# Mutating a nanobody against a family 19 glycoside hydrolase

The surface this nanobody covered took in parts of two helices and the neighbouring loops of the target, a protein containing a glycoside hydrolase family 19 catalytic domain. All structures and binding effects here are model predictions, and experiments might disagree.

Target sequence: MPITEQQLLQVLPKARTVAGIFLPALNRAMVRWKIDSRLRAAAFLAQIGHESGQLRVLVENLNYSADALVRTWPSRFTAETAPAYARQPEKIGNRVYSGRMGNGPESSGDGWRYRGRGLIQLTGRDNYRAAGAALGLPLEDRPELLEQAEHAALSAAWWWANHGLNELADAGRIQDIGSIINTGKPGRVPHGAAERKALYDIAVRVLA

Starting nanobody: EVQLVESGGGLVQAGGSLRLSCVASGIDIEHIIMAWYRQPPGNERDWVATIVGVDTAYADSVKGRFTVSRDNAKNTLYLQMNSLEPEDTATYYCWDALFDIWGQGTLVTVSS

Here is the predicted structure of the unmutated complex.
Amino acid sequence: MPITEQQLLQVLPKARTVAGIFLPALNRAMVRWKIDSRLRAAAFLAQIGHESGQLRVLVENLNYSADALVRTWPSRFTAETAPAYARQPEKIGNRVYSGRMGNGPESSGDGWRYRGRGLIQLTGRDNYRAAGAALGLPLEDRPELLEQAEHAALSAAWWWANHGLNELADAGRIQDIGSIINTGKPGRVPHGAAERKALYDIAVRVLA
Amino acid sequence: EVQLVESGGGLVQAGGSLRLSCVASGIDIEHIIMAWYRQPPGNERDWVATIVGVDTAYADSVKGRFTVSRDNAKNTLYLQMNSLEPEDTATYYCWDALFDIWGQGTLVTVSS
């Protein structure tokens, strides 16, 4: 179901600066991946709005202080080790994402190279490869392509559809959608659950 | 510490051109969304232009006359303003979406 710029900004008011760029891309992506009902579109907009700071953040920043590193990744950092990484996004990315999602070791640079991008924060070498195959884009070789509005919207809609989230939206299982996006599994309370729900409630009303 | 510093404003006659610059420090602008805004005297701040990766968008009032671009090597955002009109008189600000930081602004005055 195509949405208007007015509807987009009623749901995501902080997207005012970027709406003219993202709206056509979002509408094309939603058509292609069957996000074509009021409930599907409302759920999709709520989740990508939460994940992308209302369409304003496409690339994970990773500029953590030493204290934030210890709080966020206590298994990877201590008060003793975190200062060597603090405020160094590339070093942080390579440390925290090493050996995960098809990334090589810390020394490979894969953690930084395949850091979160796009409206749903696609992360990891294997996920970039899979998205590339699905979209016909060389994403493993050129991950920065997800910083373009068209590709950011398409990858988010593809990921959404590929994880069965259209069907969960039809069933009204909004917390499970957020759980899958945030944790990879249904049945949990996602980070930002209140914001995701509030955005969804607005979106359902706006798209009525 | 993230800072954005605008320059290039001044007095220009209608029909003239100016190029504004916004030099960033403390962030790498290559991977972030950036925009230009303007605040006419006694009015609210209005959106002018946005750059997202290679994509650009413009307010209807400036489309075809203004061009936003960036030089990643110089970490600088530009606004090329052509065919200036008195209604373009404003303080122009650059903005980054990641940290929601504004520059100090640069005044553009377009005389008739």

Numbering runs sequentially along each chain, with no antibody scheme. Mutations were always in the binder, and each mutant was built on and compared with the incumbent, the best design up to that point.

## Mutant 1: aspartate 55 to asparagine

In CDR2, Asp55 lay against target Ile21 and hydrogen-bonded to the backbone of target Ala149. The predicted verdict on asparagine was reduced binding. The mutant had no reliable pose, leaving the cost of removing this charge unexplained.

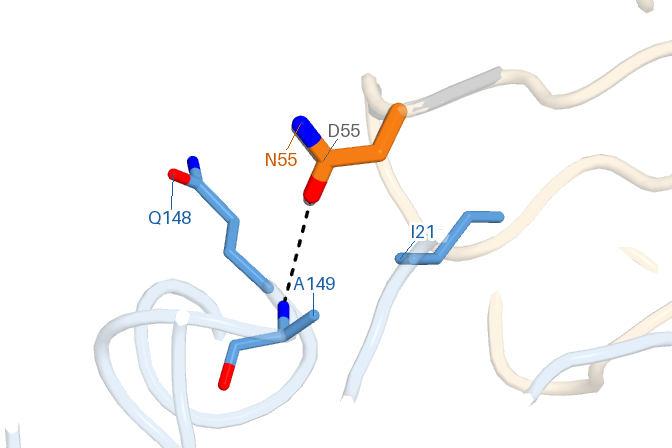
Aspartate 55 to asparagine near target Ile21, Gln148 and Ala149, with the old side chain gray, the new one orange and target residues blue. These views use one predicted model apiece and draw its polar contacts as dashes; the text counts only contacts that most of the models share.

## Mutant 2: alanine 57 to proline

Ala57, also in CDR2, touched target Ile21. After the mutation, the binder was expected to bind far more loosely. It could not be placed with confidence. Proline restricts the backbone and lacks an amide hydrogen, so it may have distorted this stretch.

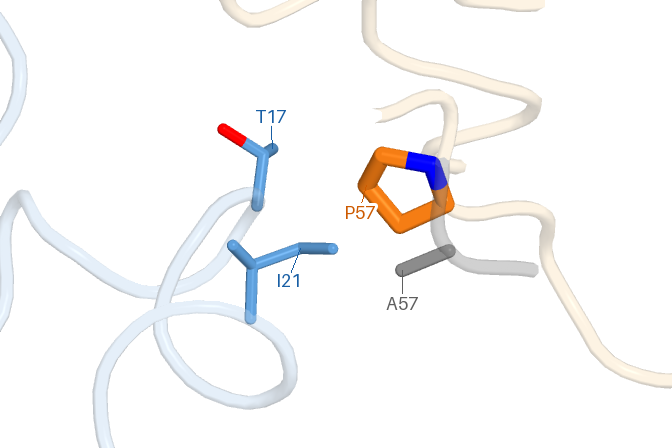
Alanine 57 to proline, with target Thr17 and Ile21.

## Mutant 3: leucine 98 to phenylalanine

Leu98 in CDR3 rested on target Val57 and Asn61. The modelled interface with phenylalanine was worse than the incumbent's. No dependable pose emerged; perhaps the rigid ring fitted this loop less well than leucine.

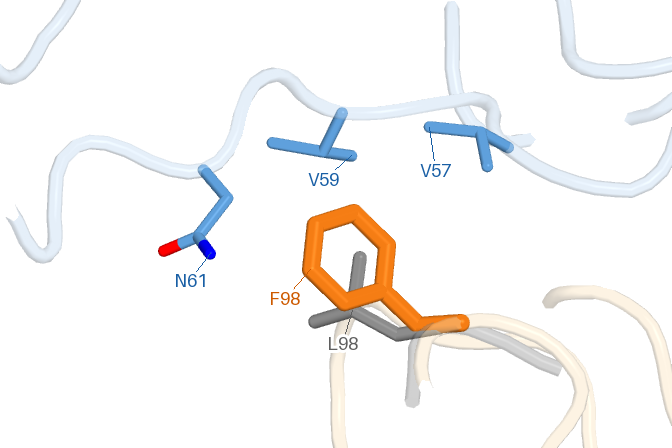
Leucine 98 to phenylalanine, with target Val57, Val59 and Asn61.

## Mutant 4: alanine 57 to aspartate

Alanine's only partner was target Ile21. Once aspartate was introduced, the predicted interaction strengthened greatly, and this mutant became the incumbent. Asp57 still touched Ile21 and formed no salt bridge, so the contacts did not explain the gain. Longer-range electrostatics or an effect on CDR2's shape could have contributed.

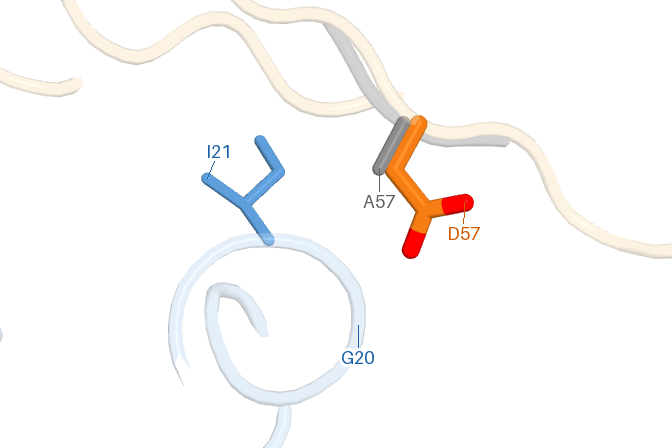
Alanine 57 to aspartate, with target Gly20 and Ile21.

## Mutant 5: histidine 31 to asparagine

His31 in CDR1 contacted target Val59 and Glu147, hydrogen-bonding to the latter. Per the model, asparagine probably lowered affinity. Asn31 kept both neighbours but lost the hydrogen bond, and binder Leu98 lost touch with target Asn61. The shorter side chain may have been unable to reach the carboxylate properly.

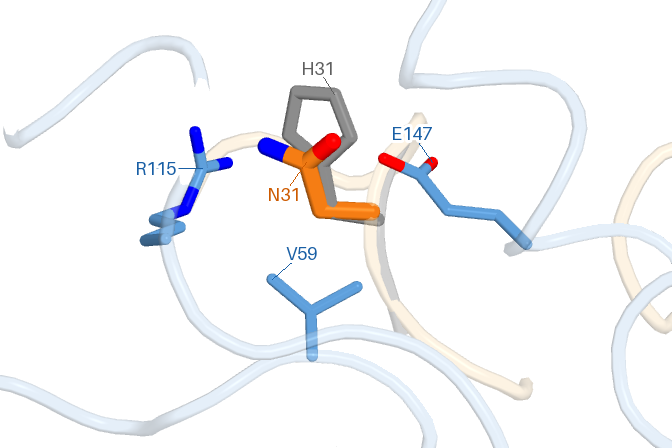
Histidine 31 to asparagine, with target Val59, Arg115 and Glu147.

## Mutant 6: aspartate 55 to tyrosine

In this incumbent, Asp55 leaned on target Ile21. Per the model, tyrosine probably impaired recognition severely. There was no trustworthy pose, though a large ring could plausibly have crowded the site.

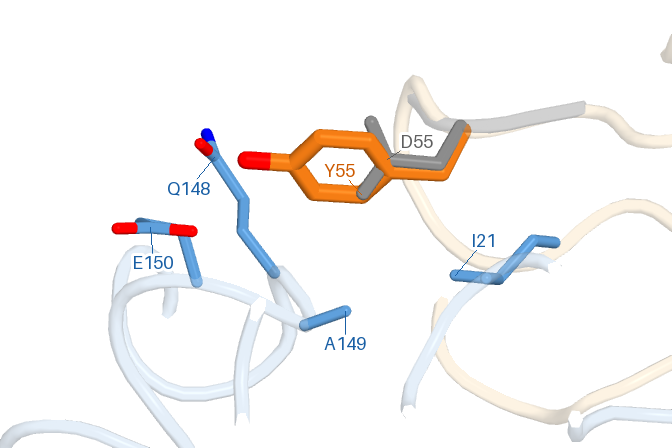
Aspartate 55 to tyrosine, laid onto the earlier design's pose, with target Ile21, Gln148, Ala149 and Glu150.

## Mutant 7: glycine 53 to serine

Gly53 in CDR2 only grazed target Glu147. The computed verdict on serine was improved binding, making this the incumbent, with Asp57 retained. Ser53 packed against target Glu147 and Gln148. A small, neutral side chain probably filled space that glycine had left empty.

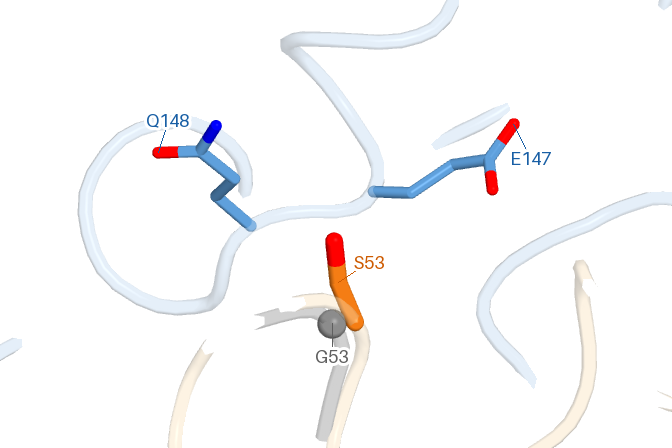
Glycine 53 to serine, with target Glu147 and Gln148.

## Mutant 8: valine 52 to histidine

Val52 in CDR2 sat on target Ile21 and Phe22. With histidine there, the binder was predicted to hold on much more loosely. Its placement was uncertain, but a larger, polar ring was probably a poor match for these hydrophobic partners.

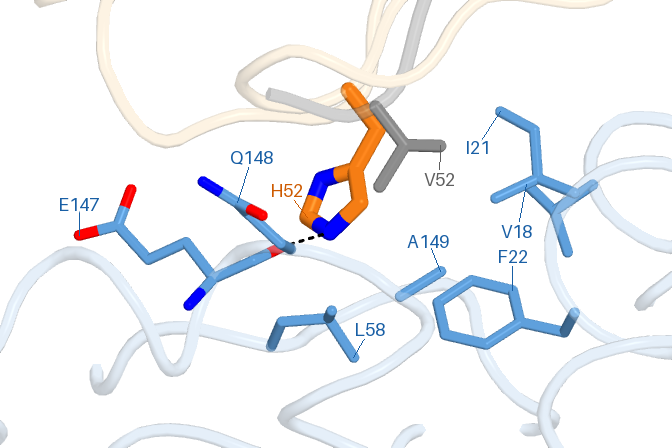
Valine 52 to histidine, with target residues including Val18, Ile21, Phe22 and Leu58.

## Mutant 9: isoleucine 33 to aspartate

Ile33 in CDR1 nestled against target Val18, Arg56 and Leu58. The predicted interface with aspartate fell far short of the incumbent's. No convincing pose was found. Despite the nearby arginine, stripping water from a carboxylate beside valine and leucine was probably costly.

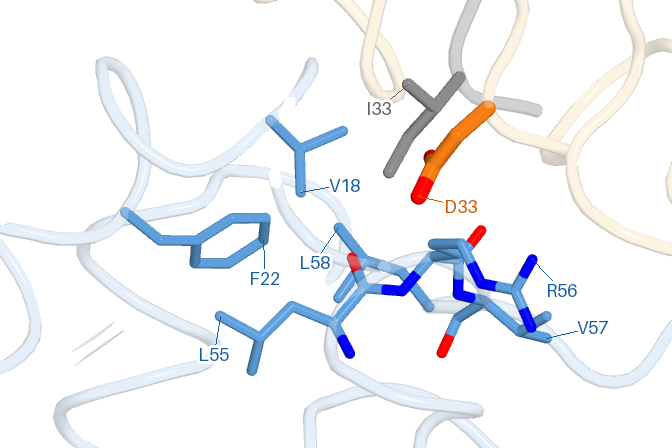
Isoleucine 33 to aspartate, with target residues including Val18, Arg56 and Leu58.

## Mutant 10: aspartate 55 to isoleucine

Here Asp55 had both its contact with target Ile21 and its bond to the Ala149 backbone. Once isoleucine went in, the modelled interaction weakened sharply. The pose was unresolved, but isoleucine's branched side chain cannot hydrogen-bond, which may have mattered.

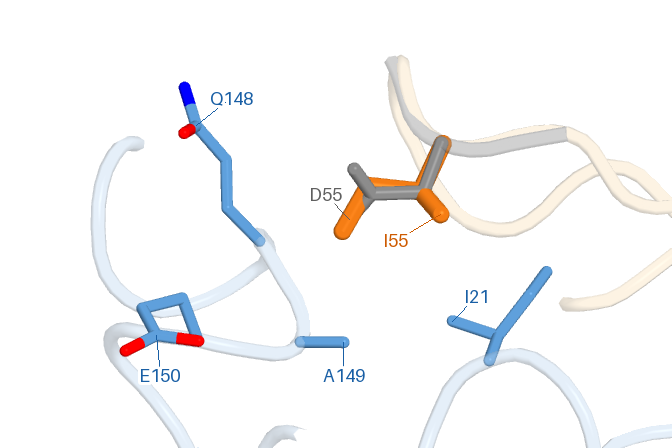
Aspartate 55 to isoleucine, laid onto the earlier design's pose, with target Ile21, Gln148, Ala149 and Glu150.

## Mutant 11: serine 53 to glutamate

Ser53 lay against target Glu147 and Gln148. Per the model, glutamate probably cut affinity drastically. Glu53 kept those contacts but brought its negative charge close to Glu147, making repulsion the likely cause. Binder Ala97 also lost contact with target Arg56.

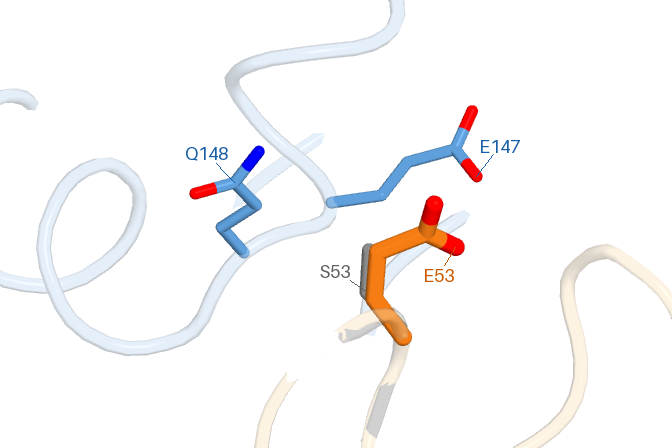
Serine 53 to glutamate, with target Glu147 and Gln148.

## Mutant 12: aspartate 55 to asparagine

This repeated the first mutation, now alongside binder Ser53 and Asp57, with Asp55 still touching target Ile21 and bonding to the Ala149 backbone. Per the model, it probably enhanced recognition, and the mutant became the incumbent.

Asn55 preserved both interactions, so the contacts did not explain the reversal. With Asp57 supplying a negative charge nearby, a second one near target Glu150 may have become a liability. Neither earlier mutation was isolated as the cause.

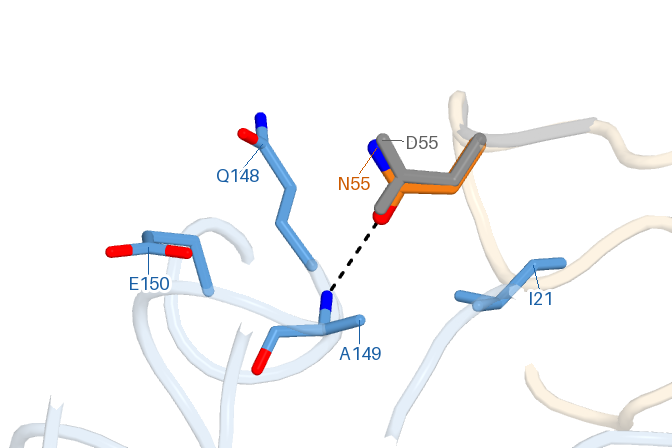
Aspartate 55 to asparagine, with target Ile21, Gln148, Ala149 and Glu150.

## Mutant 13: aspartate 100 to phenylalanine

Asp100 in CDR3 had no lasting contact with the target. The predicted verdict on phenylalanine was greatly reduced binding. Phe100 did reach target Arg56, so an added contact was not enough. Aspartate may have supported the loop's shape or attracted that arginine from a distance.

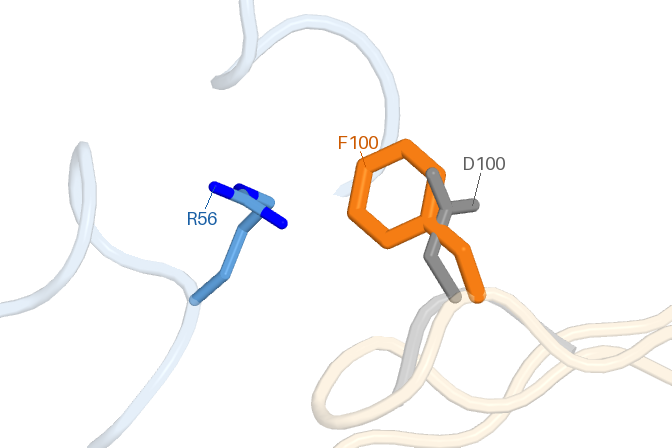
Aspartate 100 to phenylalanine, with target Arg56.

## Mutant 14: tryptophan 95 to phenylalanine

Trp95 in CDR3 pressed on target Thr17. After the mutation, the binder was expected to bind more loosely. Phe95 hardly reached Thr17, and binder Ile33, Ala97 and Leu98 lost contact with target Leu58, Arg56 and Val57, respectively. The larger ring had probably helped position its neighbours.

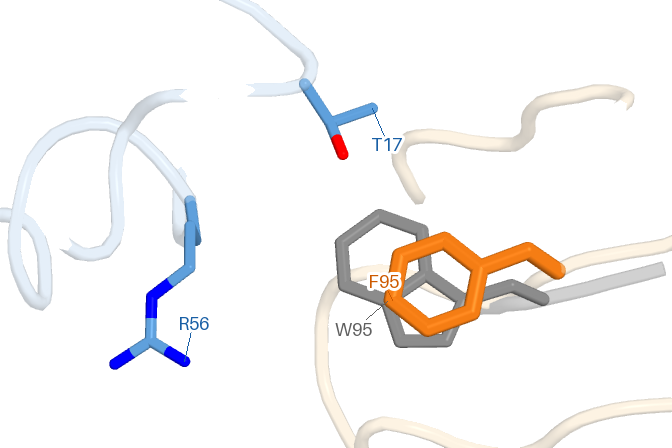
Tryptophan 95 to phenylalanine, with target Thr17 and Arg56.

## Mutant 15: aspartate 57 to asparagine

Asp57 now rested on target Gly20 and Ile21. The computed interface with asparagine was far worse than the incumbent's. Asn57 had the same contacts and nearly the same shape, suggesting that the negative charge itself mattered.

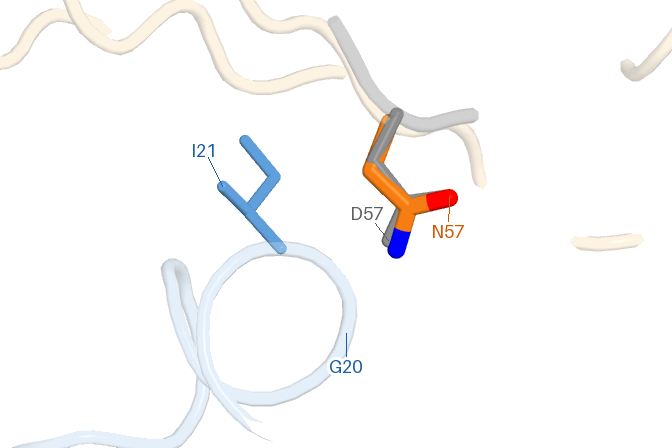
Aspartate 57 to asparagine, with target Gly20 and Ile21.

## Mutant 16: alanine 35 to threonine

Ala35 in CDR1 just brushed target Thr17. Once threonine was introduced, the predicted interaction weakened.

Binder Thr35 and Trp47 now packed against Thr17, while binder Tyr37 switched its hydrogen bond from Thr17 to target Arg16. Binder Thr50 lost contact with target Ile21, and binder His31 lost a bond it had by then formed with target Arg115. The extra bulk apparently shifted a snug fit.

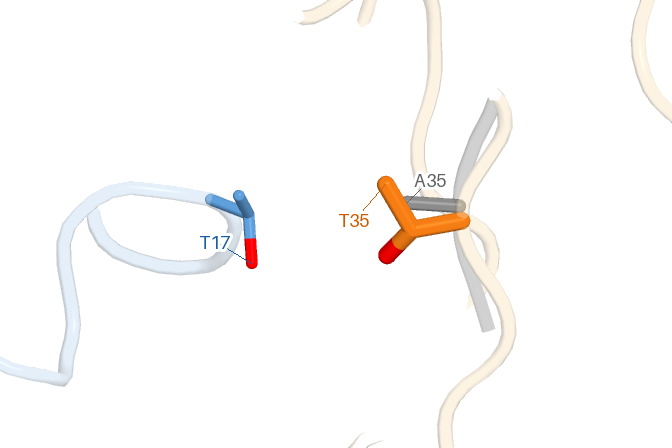
Alanine 35 to threonine, with target Thr17.

## Mutant 17: aspartate 57 to leucine

Asp57's partners were again target Gly20 and Ile21. Per the model, leucine probably lowered affinity steeply. Leu57 touched both, so hydrophobic packing apparently could not replace the carboxylate, consistent with the alanine and asparagine results.

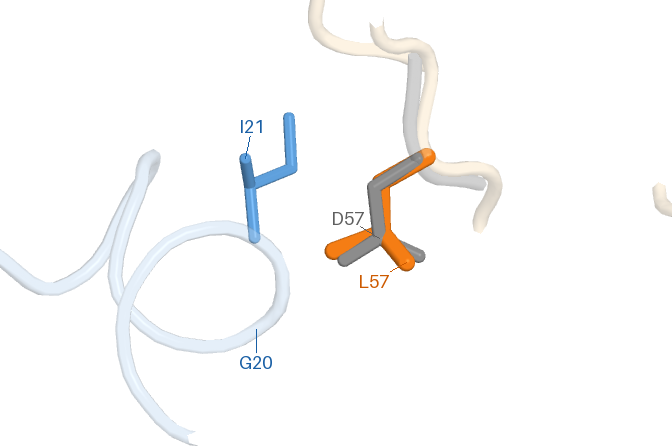
Aspartate 57 to leucine, with target Gly20 and Ile21.

## Mutant 18: asparagine 55 to arginine

Asn55 contacted target Ile21 and bonded to the Ala149 backbone. Per the model, arginine probably harmed recognition badly. Arg55 stayed on Ile21 and formed a salt bridge with target Glu150, but the backbone bond vanished. Binder His31 also lost its bond to target Arg115, and binder Asp57 left target Gly20. The long side chain probably disturbed more than its salt bridge repaid.

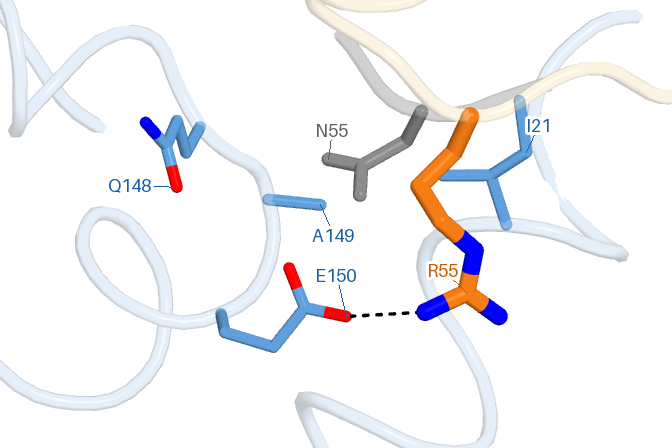
Asparagine 55 to arginine, with target Ile21, Gln148, Ala149 and Glu150.

## The overall best design

Mutant 12 finished on top, with a confidently modelled interface and far better predicted binding than the start. It carried three CDR2 mutations: glycine 53 to serine, aspartate 55 to asparagine and alanine 57 to aspartate.

Final sequence: EVQLVESGGGLVQAGGSLRLSCVASGIDIEHIIMAWYRQPPGNERDWVATIVSVNTDYADSVKGRFTVSRDNAKNTLYLQMNSLEPEDTATYYCWDALFDIWGQGTLVTVSS

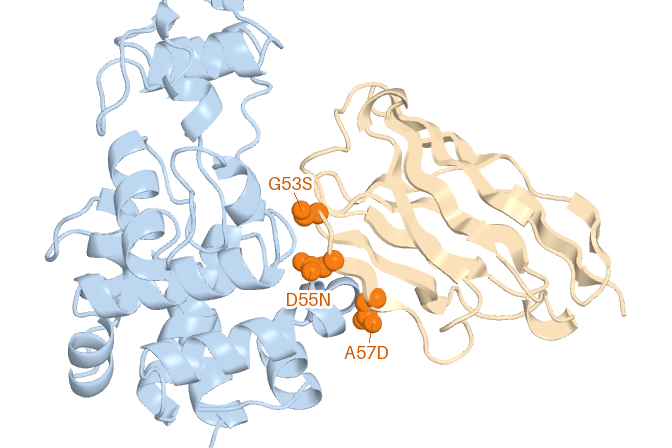
The whole final complex, with the target pale blue, the binder pale orange and side chains that differ from the start as orange spheres.

## What this target wants from a binder

The predictions favored hydrophobic side chains at binder Ile33 and Val52, covering target Val18, Ile21, Phe22 and Leu58. Around target Thr17, they favored a large Trp95 and a small Ala35, with binder Tyr37 and Thr50 (never mutated) supplying hydrogen bonds. Binder Leu98 suited the loop at target Val57 and Asn61.

Along target Glu147 to Glu150, the preferred binder residues were His31 for hydrogen bonding, a small neutral Ser53, and a short polar residue at 55. Asparagine won there only with Ser53 and Asp57 present. Aspartate was favored at binder positions 57 and 100, although neither made a salt bridge.

The predictions argued against polar replacements on the hydrophobic patch, a negative charge beside target Glu147, proline or other neutral residues at binder 57, and bulky side chains at binder 55.